The target was the UPF0102 protein SAMN02745126_04698 from Pseudomonadota.

Target sequence: MTTETRQKAHRLGHTAEWRAVWRLRLAGYSIIARRYKTKLGEIDIVARRGSVLAFVEVKARADLETAAFALHGRQFGRVARAASLFVARHPQYAAHSLRFDAVLVVGMWPRHLPDVWRAPE

Starting nanobody, numbered sequentially along the chain: DVQLQASGGGSVQAGGSLRLSCVASQNISRFLMMGWYRQVPGSQRERVALILRDITDYAGSVEGRFTISRDNAKNSIYLQMNNLKPEDSAVYYCRALYRGPYWGQGTQVTVSS

This is the structural model for those sequences.
């Protein structure tokens, strides 16, 4: 992978995150946090709508198949641990329904997938 | 693990139709993605159709002729193939993405002129 290709991929990732934010806002979500980092893991976007608190993973790829495999390879266990820490630090969300979502940006088109992963009980 | 059983292949004249079925051994409502791929001898498997929730995606060569659908109650996906052409002849494979990628055994589709 050339230096220019790496730079294009980096810029695509930044653009994809802004497209995901915009897509979520158009659907009525408030953006609570972006790139929430902990030693337990990272959450791309934390968003809220009504009683739902969504922890959103953003994947940008040229096609649906590649985006789906990139989402599948994501370590949702780490996202879930980071989400637990987020809720512990923000008790105003203790009664919210927690949901793990994705936004797949295929080409330039963001598609919101609610409830793509559930933590093991 | 997930087992996928594909069926419905066969021989048909050009312009004809076939419907492929793929039955999963587990509840498909939790699968991230399912789909159909095909392989002509000497070539790599190629994507034909994918379904992810309510999103469908088709290869350009089959769009408008093939339809993927899902029936969660039967743990199955289907591929309705209309207006078949000789270039659609291939072994068709069902694929699922759940806790890992899984392939079904192939089913042969042969379209004669």
């Amino acid at each position: 992978m050339t230096t220019e290709t790496r730079q294009k991929a980096h810029r695509l990732g930044h653009t994809a995150e802004w497209r995901a934010v915009w897509r979520l806002r158009l659907a009525g979500y408030s953006i609570i946090a972006r790139r929430y980092k902990t030693k337990l893991g990272e959450i791309d976007i934390v968003a809220r709508r009504g009683s739902v608190l969504a922890f959103v993973e953003v994947k940008a790829r040229a096609d649906l198949e590649t985006a789906a495999f990139a989402l599948h390879g994501r370590q949702f266990g780490r996202v879930a641990r980071a989400a637990s820490l987020f809720v512990a630090r923000h008790p105003q969300y203790a009664a919210h329904s927690l949901r793990f979502d994705a936004v797949l940006v295929v080409g330039m088109w963001p598609r919101h997938l609610p409830d793509v992963w559930r933590a093991p009980e | 693990d997930v087992q996928l059983q594909a069926s419905g292949g066969g021989s048909v004249q050009a312009g004809g139709s076939l419907r492929l079925s793929c039955v999963a051994s587990q509840n498909i409502s939790r699968f991230l993605m399912m789909g159909w791929y095909r392989q002509v001898p000497g070539s790599q498997r190629e994507r034909v159709a994918l379904i992810l929730r309510d999103i469908t995606d088709y290869a350009g060569s089959v769009e408008g002729r093939f339809t993927i659908s899902r029936d969660n109650a039967k743990n199955s996906i289907y591929l309705q193939m209309n207006n078949l052409k000789p270039e659609d002849s291939a072994v068709y494979y069902c694929r699922a993405l759940y806790r890992g990628p899984y392939w079904g055994q192939g089913t042969q589709v042969t379209v004669s002129s």

All structures and binding outcomes here were computational predictions, not measurements.

The first trial, Leu50Asn in the binder's CDR2, ranked far lower than the starting design. Leu50 had rested against target Glu65, whereas the variant could not be placed reliably on the target. A small polar amide was probably a poor substitute for leucine's nonpolar surface, even beside a charged residue.

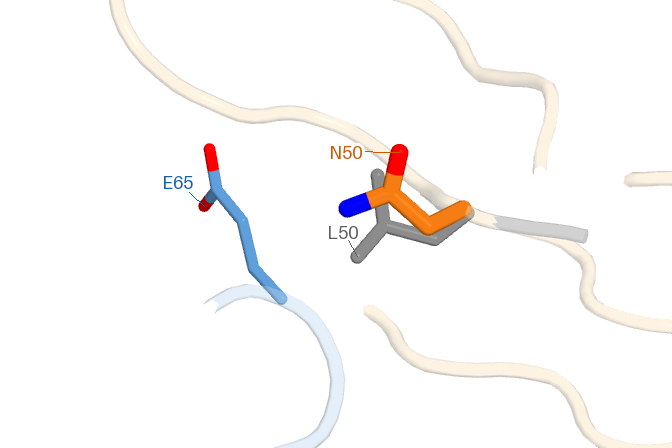
Leu50Asn near target Glu65, with the old side chain in gray, the new one in orange and the target in blue. Here and below, any dashes link polar atoms that lie close in one sampled model; only those that persist from model to model count as bonds in the text.

Arg53Leu, also in CDR2, was predicted to impair binding severely. Arg53 had hydrogen-bonded to the backbone of target Pro114 and Asp115 and lain against Val116. A leucine side chain cannot form such bonds, which may explain why no convincing complex emerged.

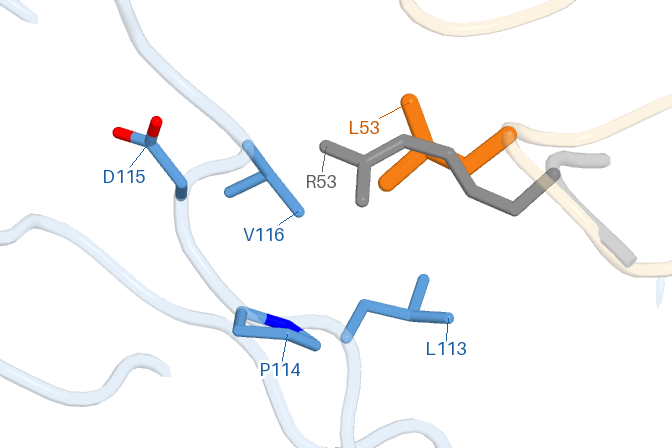
Arg53Leu with target Leu113, Pro114, Asp115 and Val116.

Gly100Tyr in CDR3 gave higher predicted affinity, and this variant became the parent sequence. Glycine and tyrosine both only grazed target His72, so the contacts did not explain the gain.

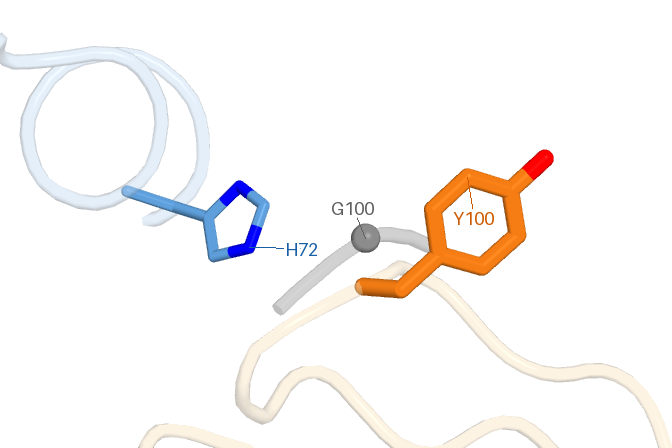
Gly100Tyr beside target His72.

Ile55Tyr in CDR2 left the ranking about the same and was not kept. Isoleucine had contacted target Leu64 and Arg111, while tyrosine lay against Arg111 and Leu113, apparently an even trade of one leucine for another.

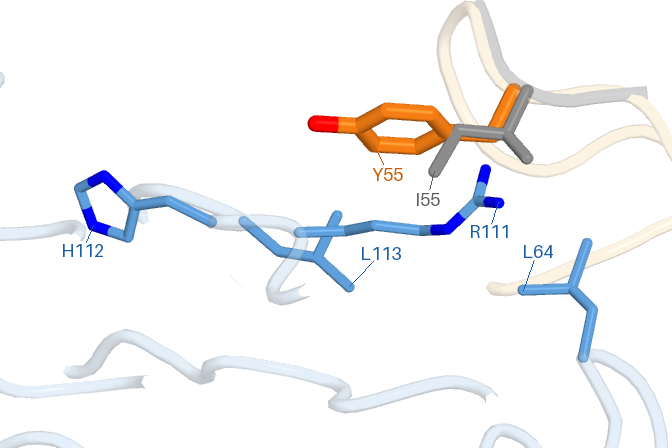
Ile55Tyr with target Leu64, Arg111, His112 and Leu113.

Leu97Gly in CDR3 was strongly disfavored by the calculation. Leu97 had covered Ala68, Phe69 and His72 on the target's helical surface, and without its side chain the binder had no well-defined position. This suggested that the leucine was a central hydrophobic anchor, although glycine may also have loosened the loop.

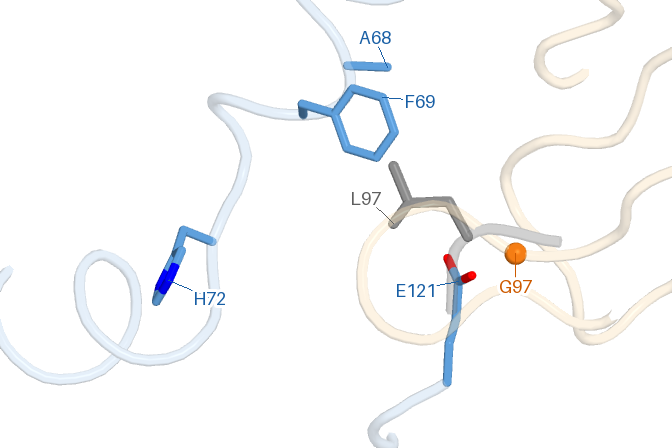
Leu97Gly with target Ala68, Phe69, His72 and Glu121.

Leu52Val in CDR2 was predicted to improve binding and joined Tyr100 in the parent sequence. Leucine had contacted target Leu113, whereas valine met both Leu64 and Leu113. The shorter, beta-branched side chain seemed to fit better between these leucines, one on a helix and the other on a strand.

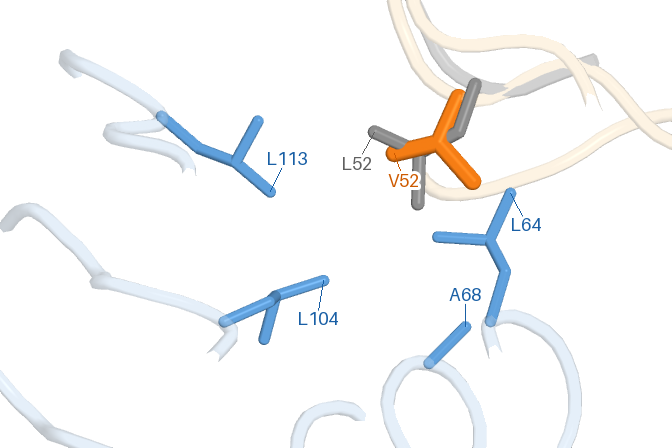
Leu52Val among target Leu64, Ala68, Leu104 and Leu113.

The double mutation Asp54Ser/Pro101Phe, spanning CDR2 and CDR3, ranked far lower than the parent sequence. Neither residue at position 54 made a lasting target contact, and Phe101 met target Phe69 as proline had. Elsewhere, packing was lost between binder Tyr37 and target Glu65, binder Arg95 and target Phe69, and binder Leu97 and target Ala68, although other contacts formed with Glu65 and Leu113 of the target. The bulky ring may have displaced its neighbors, but neither mutation was tested alone.

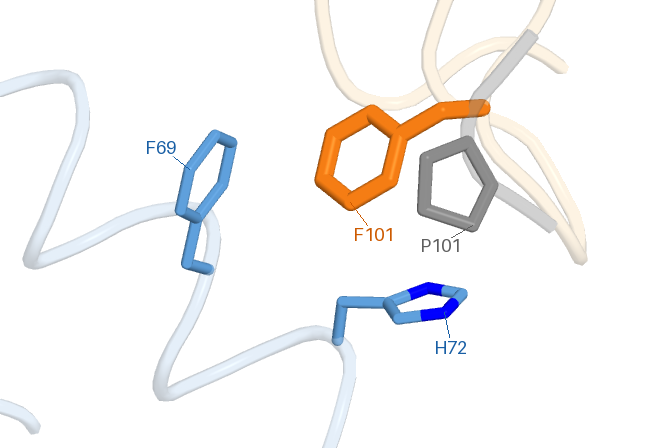
Pro101Phe with target Phe69 and His72.

With Arg95Met in CDR3, predicted affinity was lower. Arg95, which had formed a salt bridge with target Glu65 in the starting design, leaned on target Phe69 in the parent sequence. Methionine hardly reached that ring, and binder Leu97 lost target Ala68, while binder Arg47 gained contact with target Glu65. Arginine's length and charge may both have helped to seat the loop.

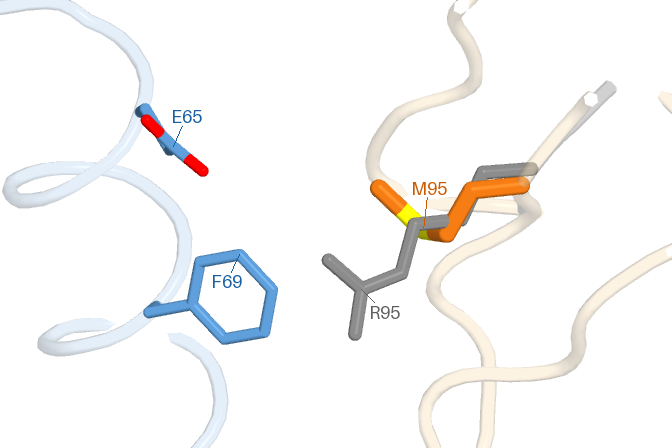
Arg95Met with target Glu65 and Phe69.

Tyr98His in CDR3 was predicted to be harmless but offered no clear gain, so tyrosine stayed. Both residues hydrogen-bonded to target His72 through their own backbone, which probably made the side chain less important. Binder Arg30 gained a salt bridge and a hydrogen bond with target Asp115, with no evident net benefit.

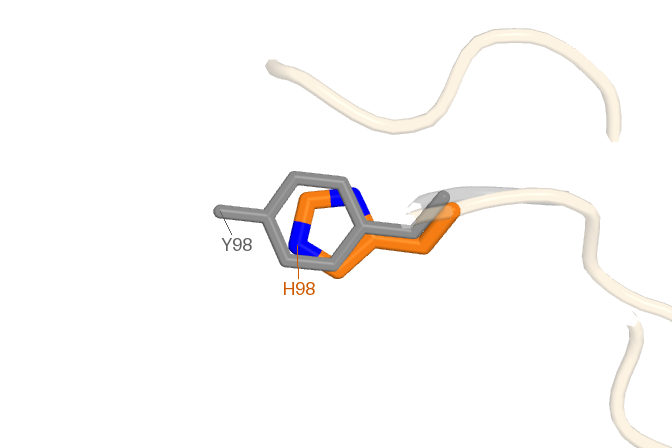
Tyr98His, with no target residue near enough to be drawn.

Val52Ala made predicted affinity much lower. Valine had sat against target Leu64 and Leu113, and alanine's methyl group only brushed them, likely leaving a gap. New contacts from binder Leu32 to target Val116, and from binder Arg53 and Ile55 to target Leu113, did not compensate.

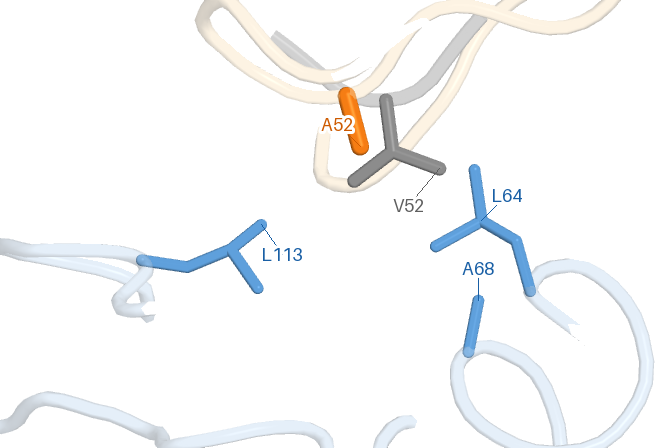
Val52Ala with target Leu64, Ala68 and Leu113.

Leu97Arg was predicted to be very harmful. Where leucine had fitted against target Ala68, Phe69 and His72, arginine yielded no dependable binding geometry. Together with the glycine result, this suggested that the largely nonpolar patch needed hydrophobic cover, which a long, charged side chain could not supply.

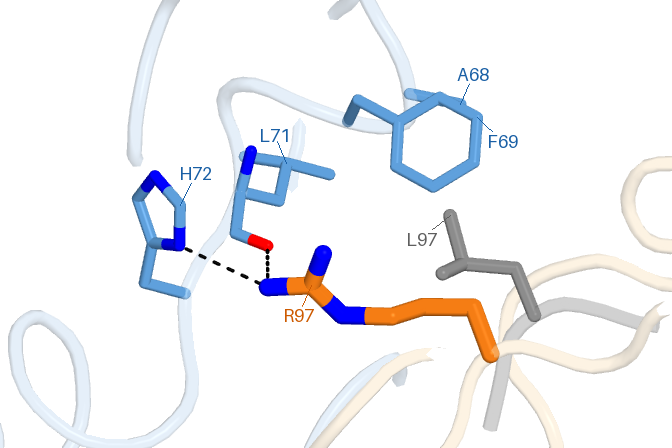
Leu97Arg with target Ala68, Phe69, Leu71 and His72.

Ile55Tyr/Pro101Ala ranked higher, and both mutations entered the parent sequence. Tyr55 gave up isoleucine's contact with target Leu64, lay along Arg111 and Leu113, and hydrogen-bonded to the backbone of His112 on the same strand. Ala101 kept proline's contact with target Phe69. Binder Arg47 and Arg53 also gained packing against target Glu65 and Leu113, respectively. Ile55Tyr alone had been neutral, but in an earlier parent sequence with Leu52, so the gain could not be assigned to either mutation.

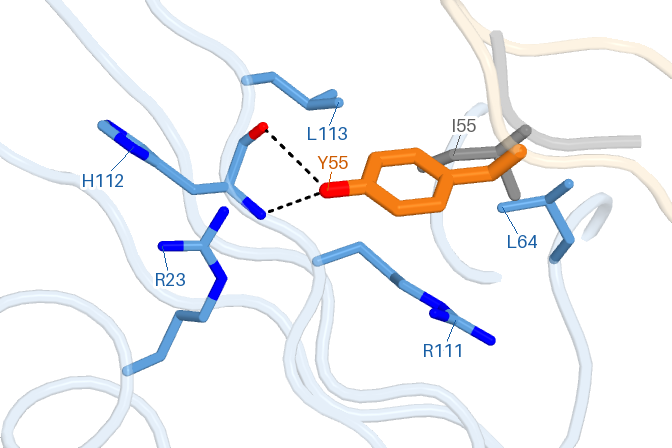
Ile55Tyr with target Arg23, Leu64, Arg111, His112 and Leu113.

Against this new parent sequence, Val52Asn was heavily disfavored. Valine had bridged target Leu64 and Leu113, but the variant produced no trustworthy model of the complex. Asparagine is close to valine in size, so the likely problem was burying a polar amide between hydrocarbon side chains.

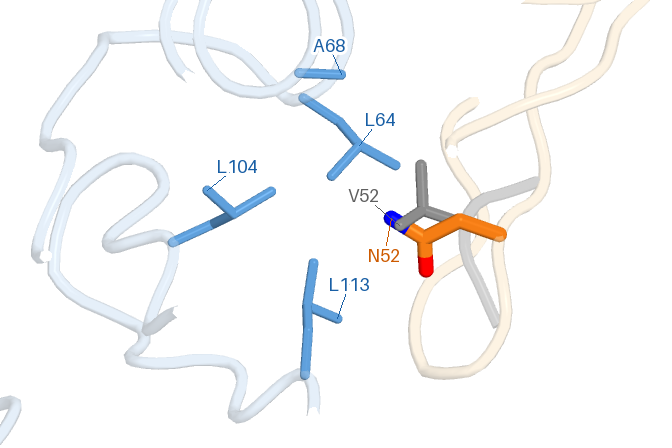
Val52Asn laid onto the earlier design's pose, with target Leu64, Ala68, Leu104 and Leu113.

Tyr100Arg was predicted to impair binding. Arginine, like tyrosine, made only glancing contact with target His72, leaving the preference for tyrosine unexplained.

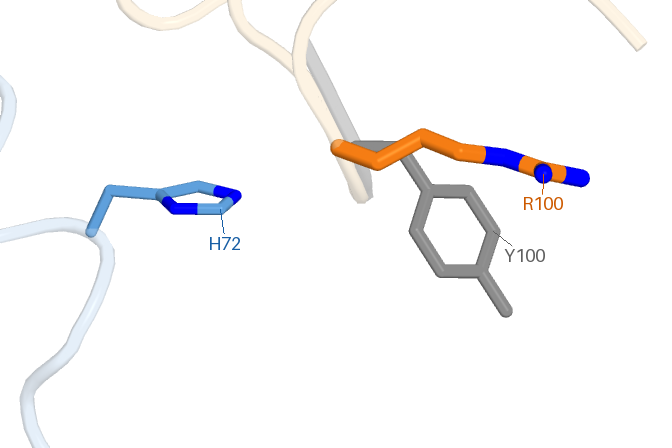
Tyr100Arg beside target His72.

With Val52Trp, predicted affinity was far lower. The calculation could not settle on a bound arrangement, probably because the large indole ring did not fit the space that valine had occupied between target Leu64 and Leu113.

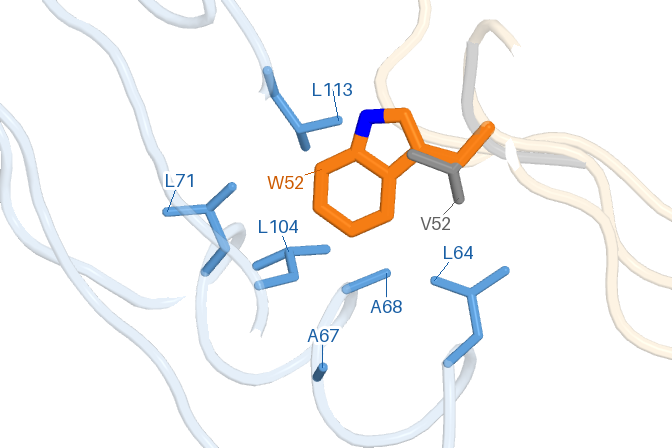
Val52Trp laid onto the earlier design's pose, with target Leu64, Ala67, Ala68, Leu71, Leu104 and Leu113.

Val52Leu, which restored the starting residue, ranked lower. This time leucine reached both target Leu64 and Leu113, just as valine did, so touching both could not by itself account for valine's advantage. Across the substitutions at this position, the simplest inference was a tight hydrophobic site that best matched valine's size and shape.

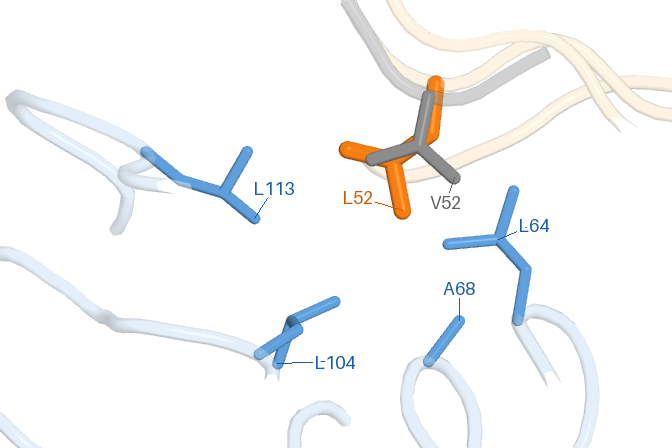
Val52Leu among target Leu64, Ala68, Leu104 and Leu113.

Arg53Gln left predicted affinity essentially unchanged, and the parent sequence kept arginine. Glutamine preserved both the contact with target Leu113 and the hydrogen bond to the backbone of target Pro114. The positive charge therefore appeared dispensable as long as a hydrogen-bond donor could reach the loop.

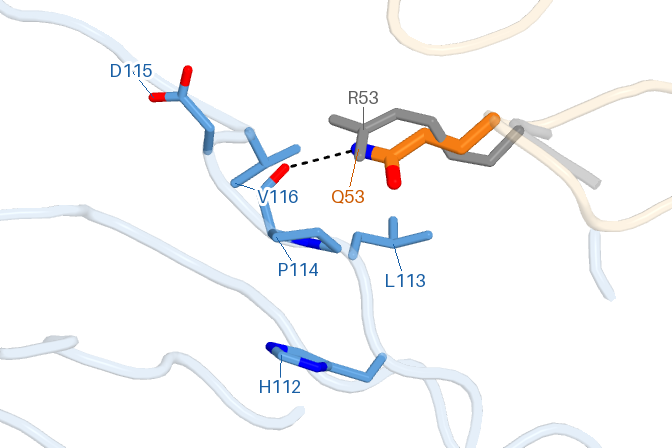
Arg53Gln with target His112, Leu113, Pro114, Asp115 and Val116.

Arg53Asn was disfavored by the calculation. Asparagine retained arginine's contact with target Leu113 but lost the hydrogen bond to target Pro114. It carries the same amide as glutamine on a chain one methylene shorter, which pointed to insufficient reach.

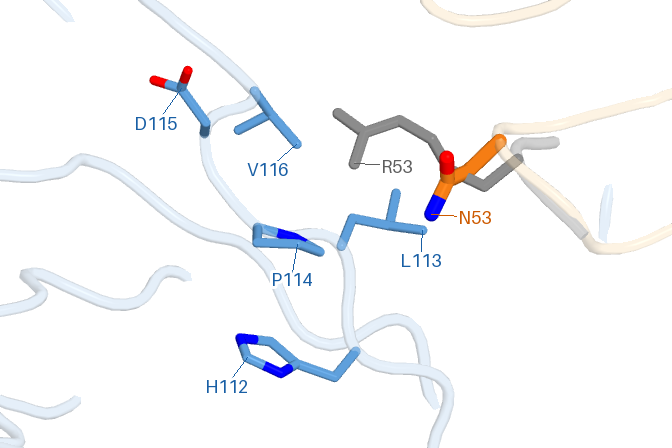
Arg53Asn with target His112, Leu113, Pro114, Asp115 and Val116.

The best design overall carried Leu52Val/Ile55Tyr/Gly100Tyr/Pro101Ala. It ranked far higher than the starting nanobody, and its interface was predicted with confidence.

Final sequence: DVQLQASGGGSVQAGGSLRLSCVASQNISRFLMMGWYRQVPGSQRERVALIVRDYTDYAGSVEGRFTISRDNAKNSIYLQMNNLKPEDSAVYYCRALYRYAYWGQGTQVTVSS

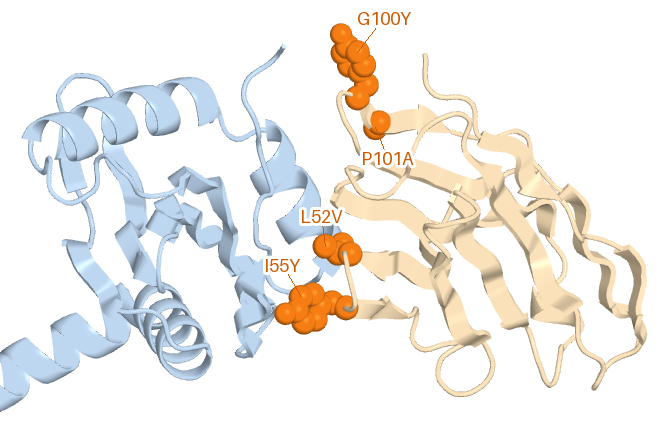
The whole final complex, with the target in pale blue, the binder in pale orange and the side chains that differ from the start as orange spheres.

For this target, the predictions favored a binder with well-fitted hydrophobic side chains at two sites. Binder Leu97 covered target Ala68, Phe69 and His72, a surface also contacted by binder Leu32, Met33, Arg95 and Ala101. Binder Val52 sat between target Leu64 and Leu113, where a compact, branched residue ranked highest. Around these sites, the calculation favored leucine at binder position 50 against target Glu65, arginine at 95, and a long hydrogen-bond donor at 53, either arginine or glutamine, to reach the backbone of target Pro114. It also favored binder Tyr100, and Tyr55 together with Ala101, while position 98 bonded through its backbone and accepted tyrosine or histidine.

The binder changes predicted to be harmful were a polar amide at 50 or 52, a smaller or larger residue than valine at 52, a nonpolar or short side chain at 53, methionine at 95, a missing or charged side chain at 97, arginine at 100, and phenylalanine at 101 when paired with serine at 54.